Nanobody mutations against a SUEL-type lectin domain

An arginine on a helix of the target, salt-bridged to aspartates of the starting nanobody, was the most distinctive residue of the binding site. The target was a SUEL-type lectin domain-containing protein from Poeciliinae, and the sequence used may be a single domain of it. Nothing was measured: all structures and outcomes here were computed predictions.

Target sequence: SSPTIRSVVACEESMAGLVCAENEPITVISATYGRSDQTTCSNGIPDDQTKNTDCAMKTNLVVQRIRRCEGQFLCPVFVSSSVFGDPCVGTYKYLEVKYICECE

Starting nanobody: QVQLQESGGGSVQAGGSLRLSCVASGSTSGIYGYDWYRQAPGKQRELVAGIYKDGSTDYGDFVKGRFTISRDNAKNTVYLQMDSLKPEDTAVYYCAAPSLISRGVFAPYWGHGTQVTVSS

Folding the sequences together gives this model.
Amino acid sequence: SSPTIRSVVACEESMAGLVCAENEPITVISATYGRSDQTTCSNGIPDDQTKNTDCAMKTNLVVQRIRRCEGQFLCPVFVSSSVFGDPCVGTYKYLEVKYICECE
Amino acid sequence: QVQLQESGGGSVQAGGSLRLSCVASGSTSGIYGYDWYRQAPGKQRELVAGIYKDGSTDYGDFVKGRFTISRDNAKNTVYLQMDSLKPEDTAVYYCAAPSLISRGVFAPYWGHGTQVTVSS
């Protein structure tokens, strides 16, 4: 059977935490830094900063920092344009990571 | 519950070297790594280097081999060796430590920063 895909979302200037059980190392499926809908990470954020939903870093730059989580069981990732670069100035951004936990 | 204290900043001429230190105290067993960031006046804060729990490292693109991050786990200290310094390296340098604060929950801890000034 296929392992269950897990998802974590963390807003700008917060920590994303990838979490697997001991002996189930993390395998990263995808990571996107930007904004692809208007409602994620939108509480208290002005509408002008959430309406651009065509904001995504689709390059390997985001993945380099998240790649370090491969093979770990717990992995923090600080979410900030100071780490990833800013794909769209003026848009309030978030990180979404999809991953699986598997025995080796 | 983690406190970070940077030191080693100062003034140096272009082409010179500095070594920054960051000492962690408090509940250090939850630390998953250390990062160095910098922020120059009027500029966005940017990642300089990171060293992770497994010893692996990464660097910001502007570093281009000039800086080296290292650590001494017995002293709970991380270092940034900065060589071939340029005036554009002038900034406040901050130490940060992503840490486990409860089951599945992480937070960053930040130092207060140390000034590095590189004159031409």

Residues were numbered sequentially along each chain, without an antibody numbering scheme. In the starting model, that arginine, target R65, paired with binder D35 in CDR1 and D58 in CDR2. The binder's CDR3 lay across strands carrying target M15, G17, L74, C75, P76 and F78, while its framework reached target S82 and V83. Each mutant was made from, and compared with, the working design, meaning the best design up to that point.

1. The predicted annotation for D35T/F106L/P108H was strongly affinity-reducing. Binder D35 had formed a salt bridge with target R65. In CDR3, F106 had covered target M15, G17, L74, C75 and P76, and P108 had rested on target M15 and F78. The mutant could not be placed on the target with confidence, so its contacts were unknown. Losing the charge, losing the aromatic ring or adding a polar histidine could each have contributed.

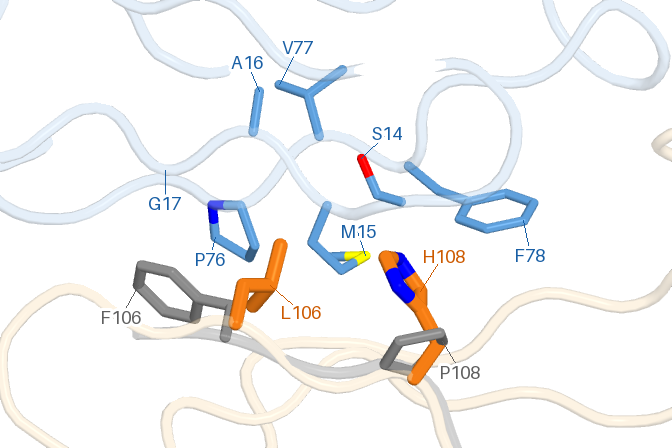
F106L and P108H laid onto the earlier design's pose, with old side chains in gray, new ones in orange, and target residues including M15, P76 and F78 in blue. These views use one predicted model apiece and draw its polar contacts as dashes; the description keeps to bonds found in a majority of the models.

2. The F106T mutant was predicted to bind the target less tightly than the working design. Where phenylalanine had spread over the target's strands, threonine only grazed target M15. Binder L100 gained a contact with target P76, but this did not make up the difference. A small, polar side chain probably left too much of this largely nonpolar patch uncovered.

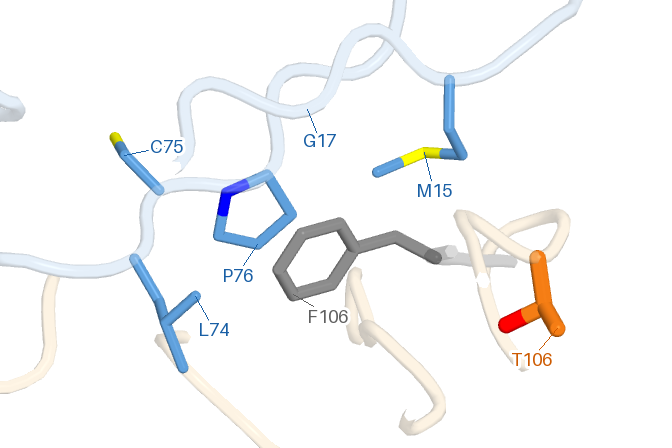
F106T with target M15, G17, L74, C75 and P76.

3. Under D58V, the interface was predicted to become much weaker. The mutation removed the CDR2 carboxylate that had paired with target R65, and no reliable binding mode emerged. Valine can neither balance an arginine's charge nor accept hydrogen bonds through its side chain, which probably accounted for the loss.

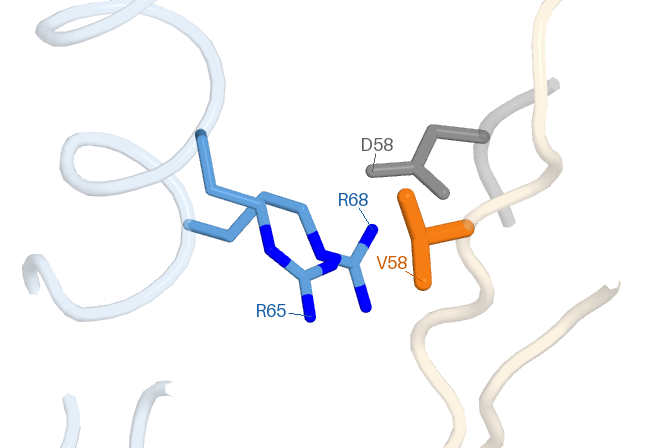
D58V with target R65 and R68.

4. Next came D58W, which greatly worsened predicted binding. Tryptophan can stack against arginine, but the model found no convincing arrangement to replace the salt bridge to target R65. A large aromatic surface was apparently no substitute for the negative charge.

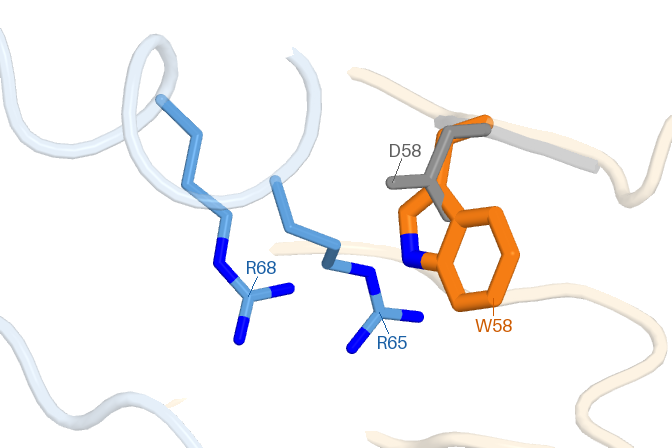
D58W laid onto the earlier design's pose, beside target R65 and R68.

5. With Y52G/D58S/A107G, the computed affinity fell sharply. In CDR2, Y52 had leaned on target R68 and D58 had paired with target R65, while A107 in CDR3 had only brushed target M15. The mutant's position on the target was uncertain. Loss of the aspartate was a plausible cause, given mutants 3 and 4, though the glycines also removed side chains and may have loosened their loops.

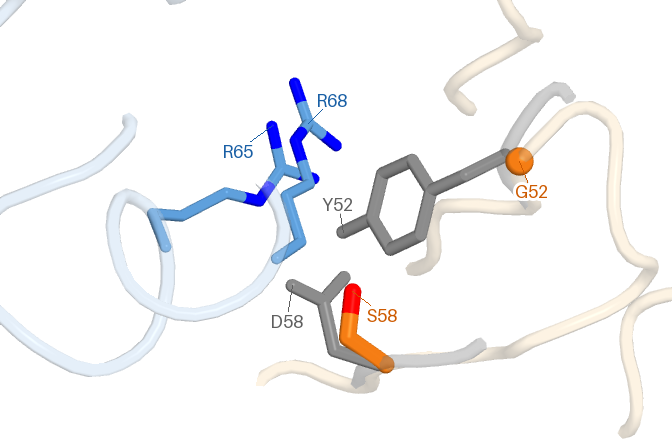
D58S and Y52G laid onto the earlier design's pose, beside target R65 and R68.

6. Mutant D35Y was annotated in the prediction as strongly affinity-lowering. It exchanged the CDR1 partner of target R65 for a bulky, neutral ring, and no trustworthy complex resulted. The cause could have been the lost salt bridge, crowding by the tyrosine, or both.

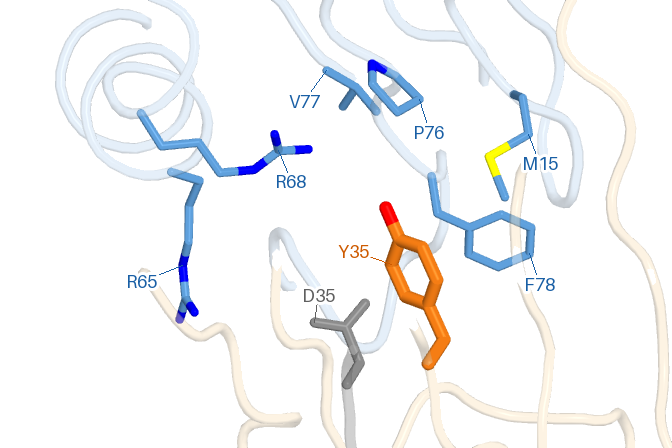
D35Y with target residues including M15, R65, R68 and F78.

7. For D58N, the computed annotation was strongly affinity-reducing. Asparagine has nearly the shape of aspartate and can still form hydrogen bonds, yet the mutant had no dependable placement on the target. This was the clearest sign that the charge of binder D58, paired with target R65, was what mattered. The starting nanobody remained the working design.

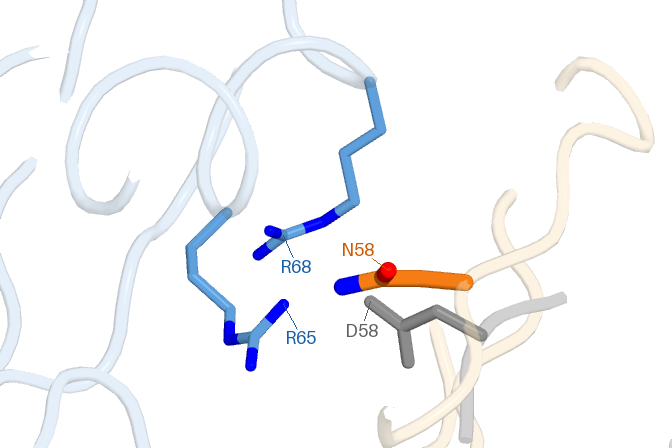
D58N with target R65 and R68.

8. The complex of the target with the Y52L mutant was modelled as tighter than that with the working design. Tyrosine at this CDR2 position had lain against target R68. Leucine kept that contact and also reached target P76, perhaps because a branched aliphatic side chain fitted better between the arginine's carbon chain and the proline ring. In the new model, binder D58 formed salt bridges with both target R65 and R68. Y52L was carried forward.

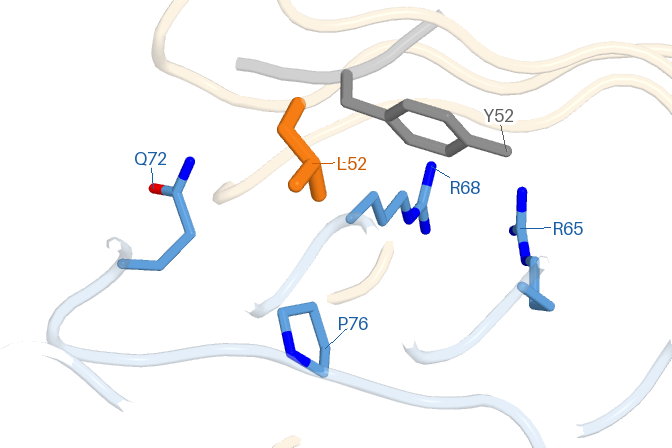
Y52L with target R65, R68, Q72 and P76.

9. Under L52D/D58Y/A107W, the interface was expected to become far weaker. Binder L52 had contacted target R68 and P76, D58 had paired with target R65 and R68, and A107 had just reached target M15. No credible pose was obtained for the mutant. A new carboxylate at position 52 did not rescue the loss of D58 in this combination, although the effects of the three mutations could not be separated.

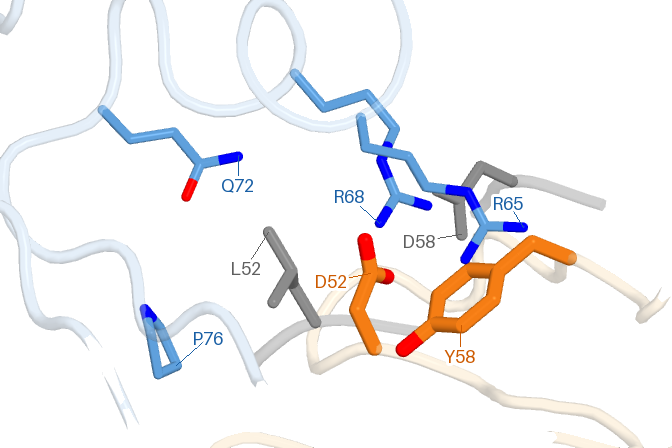
D58Y and L52D with target R65, R68, Q72 and P76.

10. The next mutation was P108L, which improved predicted binding. In the working design, this CDR3 proline rested on target M15 but no longer on F78, as it had at the start. Leucine engaged both. Its longer nonpolar side chain probably spanned the methionine and the aromatic ring more fully than the compact proline could. P108L joined Y52L in the working design.

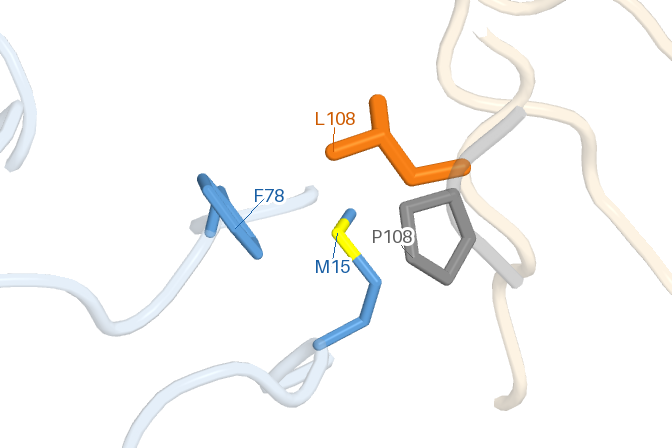
P108L with target M15 and F78.

11. With S56V/P98I/L100M, the predicted affinity rose. In CDR2, S56 had only skimmed target Q72, whereas valine settled against target R68. In CDR3, isoleucine at 98 kept the proline's contact with target P76 and added M15, and methionine at 100 turned a marginal contact with target L74 into real packing. Elsewhere, binder D58 gained packing against target R68, and binder F106 lost its contact with target C75. Fuller nonpolar coverage was the likely benefit, but no single mutation could be credited. All three were carried forward.

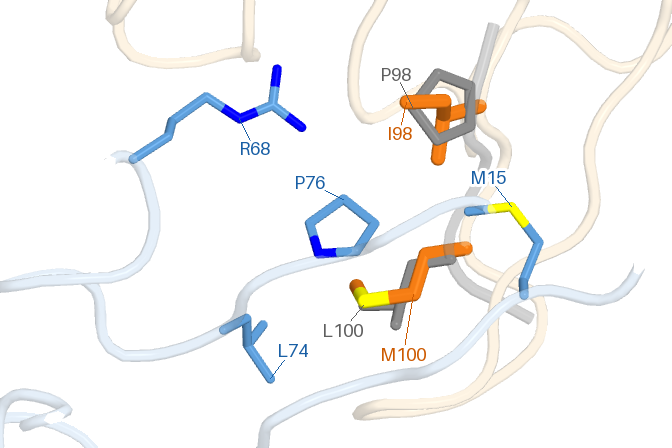
P98I and L100M with target M15, R68, L74 and P76.

12. The predicted annotation for I51V was about affinity-neutral. Both isoleucine and valine at this CDR2 position made only glancing contact with target R68, so trimming the side chain probably changed little at the interface. Binder Q44 gained a hydrogen bond to target S81, and binder F106 regained target C75, without a clear benefit. The mutation was not kept.

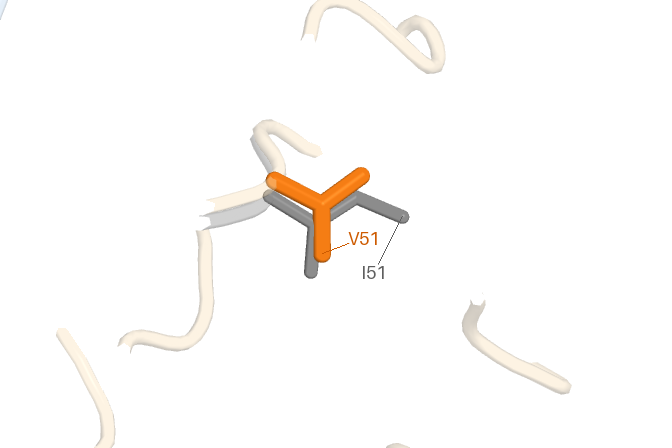
I51V, with no target residue close enough to be drawn.

13. The A107V mutant was predicted to bind about as tightly as the working design. Although it lay between F106 and L108 in CDR3, valine scarcely reached target M15, just like the alanine before it. Added contacts of binder Y37 with target F78 and of binder F106 with target C75 made no evident difference. Position 107 appeared peripheral, and alanine was retained.

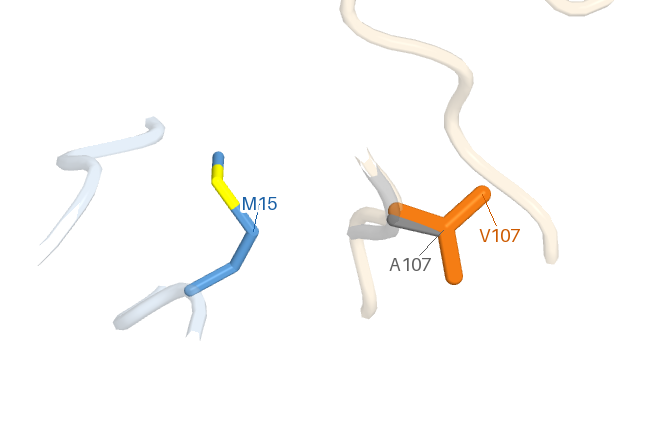
A107V with target M15.

14. Under F106N, the modelled interface became weaker. Phenylalanine had covered target M15, G17 and P76, and asparagine kept only P76. The surrounding contacts shifted too. Binder Y32 left target L74 to pack against and hydrogen-bond with target Q72, and binder M100 gained target P76 as binder L52 lost it. Binder Q44 also lost its hydrogen bond to the backbone of target S81. As with threonine, a smaller polar residue seemed a poor match for this surface, and F106 stayed.

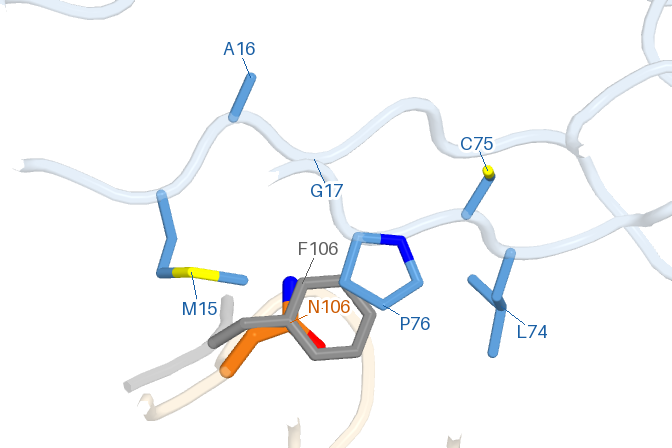
F106N with target residues including M15, G17, L74 and P76.

15. With D35Y/V56A/F106L, the expected affinity dropped steeply. The mutations removed the salt bridge from binder D35 to target R65, shortened the valine lying on target R68, and replaced the ring over target M15, G17 and P76. The resulting complex was too uncertain to interpret. D35Y alone had caused a large predicted loss in mutant 6 and may have sufficed here, so the effects of V56A and F106L remained unknown.

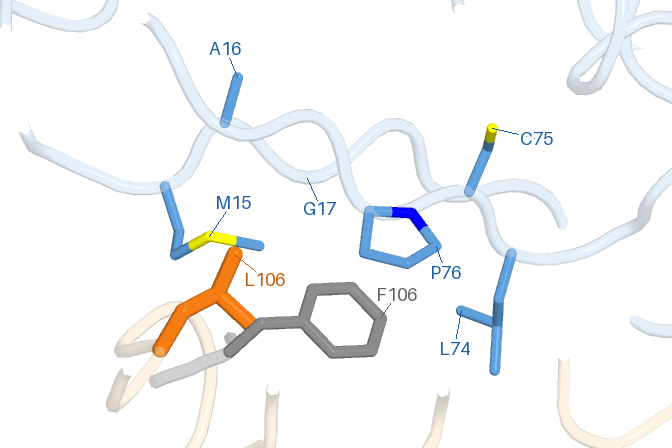
F106L laid onto the earlier design's pose, with target residues including M15, G17 and P76.

16. Mutant R103Y was predicted to be roughly affinity-preserving. The CDR3 arginine had hydrogen-bonded to the backbone of target C20 and rested against target L74. Tyrosine kept both interactions and added a contact with target V19, which brought no clear gain. A positive charge therefore seemed unnecessary here, but the mutation was not carried forward.

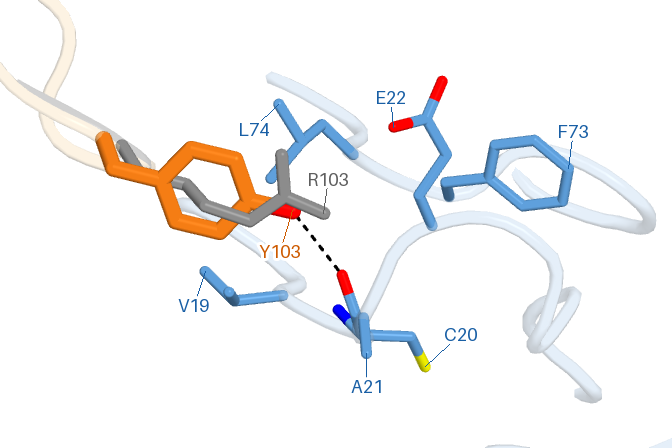
R103Y with target residues including V19, C20 and L74.

The best design overall was mutant 11, which carried Y52L/S56V/P98I/L100M/P108L relative to the start. It was predicted to bind far better than the starting nanobody, and its interface was modelled with confidence.

Final nanobody: QVQLQESGGGSVQAGGSLRLSCVASGSTSGIYGYDWYRQAPGKQRELVAGILKDGVTDYGDFVKGRFTISRDNAKNTVYLQMDSLKPEDTAVYYCAAISMISRGVFALYWGHGTQVTVSS

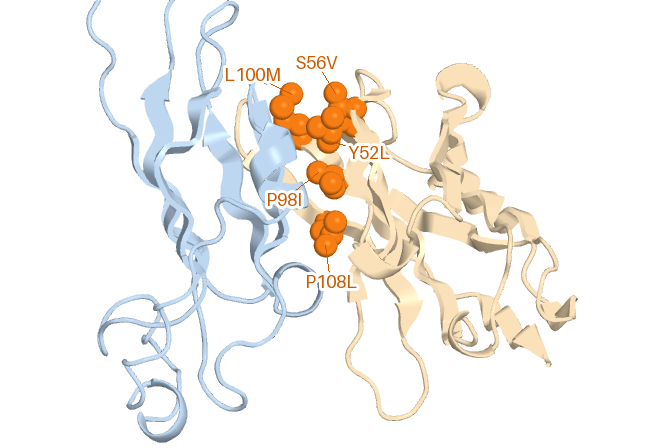
The whole final complex, with the target in pale blue, the binder in pale orange, and the side chains that differ from the start as orange spheres.

The predictions favored a binder that met the target's helical arginines with negative charge: D35 against target R65, and D58 against target R65 and R68. Beside these salt bridges they favored nonpolar side chains. Leucine at binder 52, on target R68 and P76, and leucine at 108, on target M15 and F78, each improved predicted binding as single mutations, while V56, I98 and M100 did so as a group. Phenylalanine was the preferred residue among those tried at binder 106, over target M15, G17 and P76. Binder Y32, Y37, Q44, R45, L47, D54 and W110 also lined the final interface, but their preferences were not tested.

The main thing to avoid was replacing binder D35 or D58, since every mutant that did so fared far worse in the predictions, even the conservative D58N. Small polar residues at 106 were also disfavored, though less severely, and I51V, A107V and R103Y offered no clear predicted gain.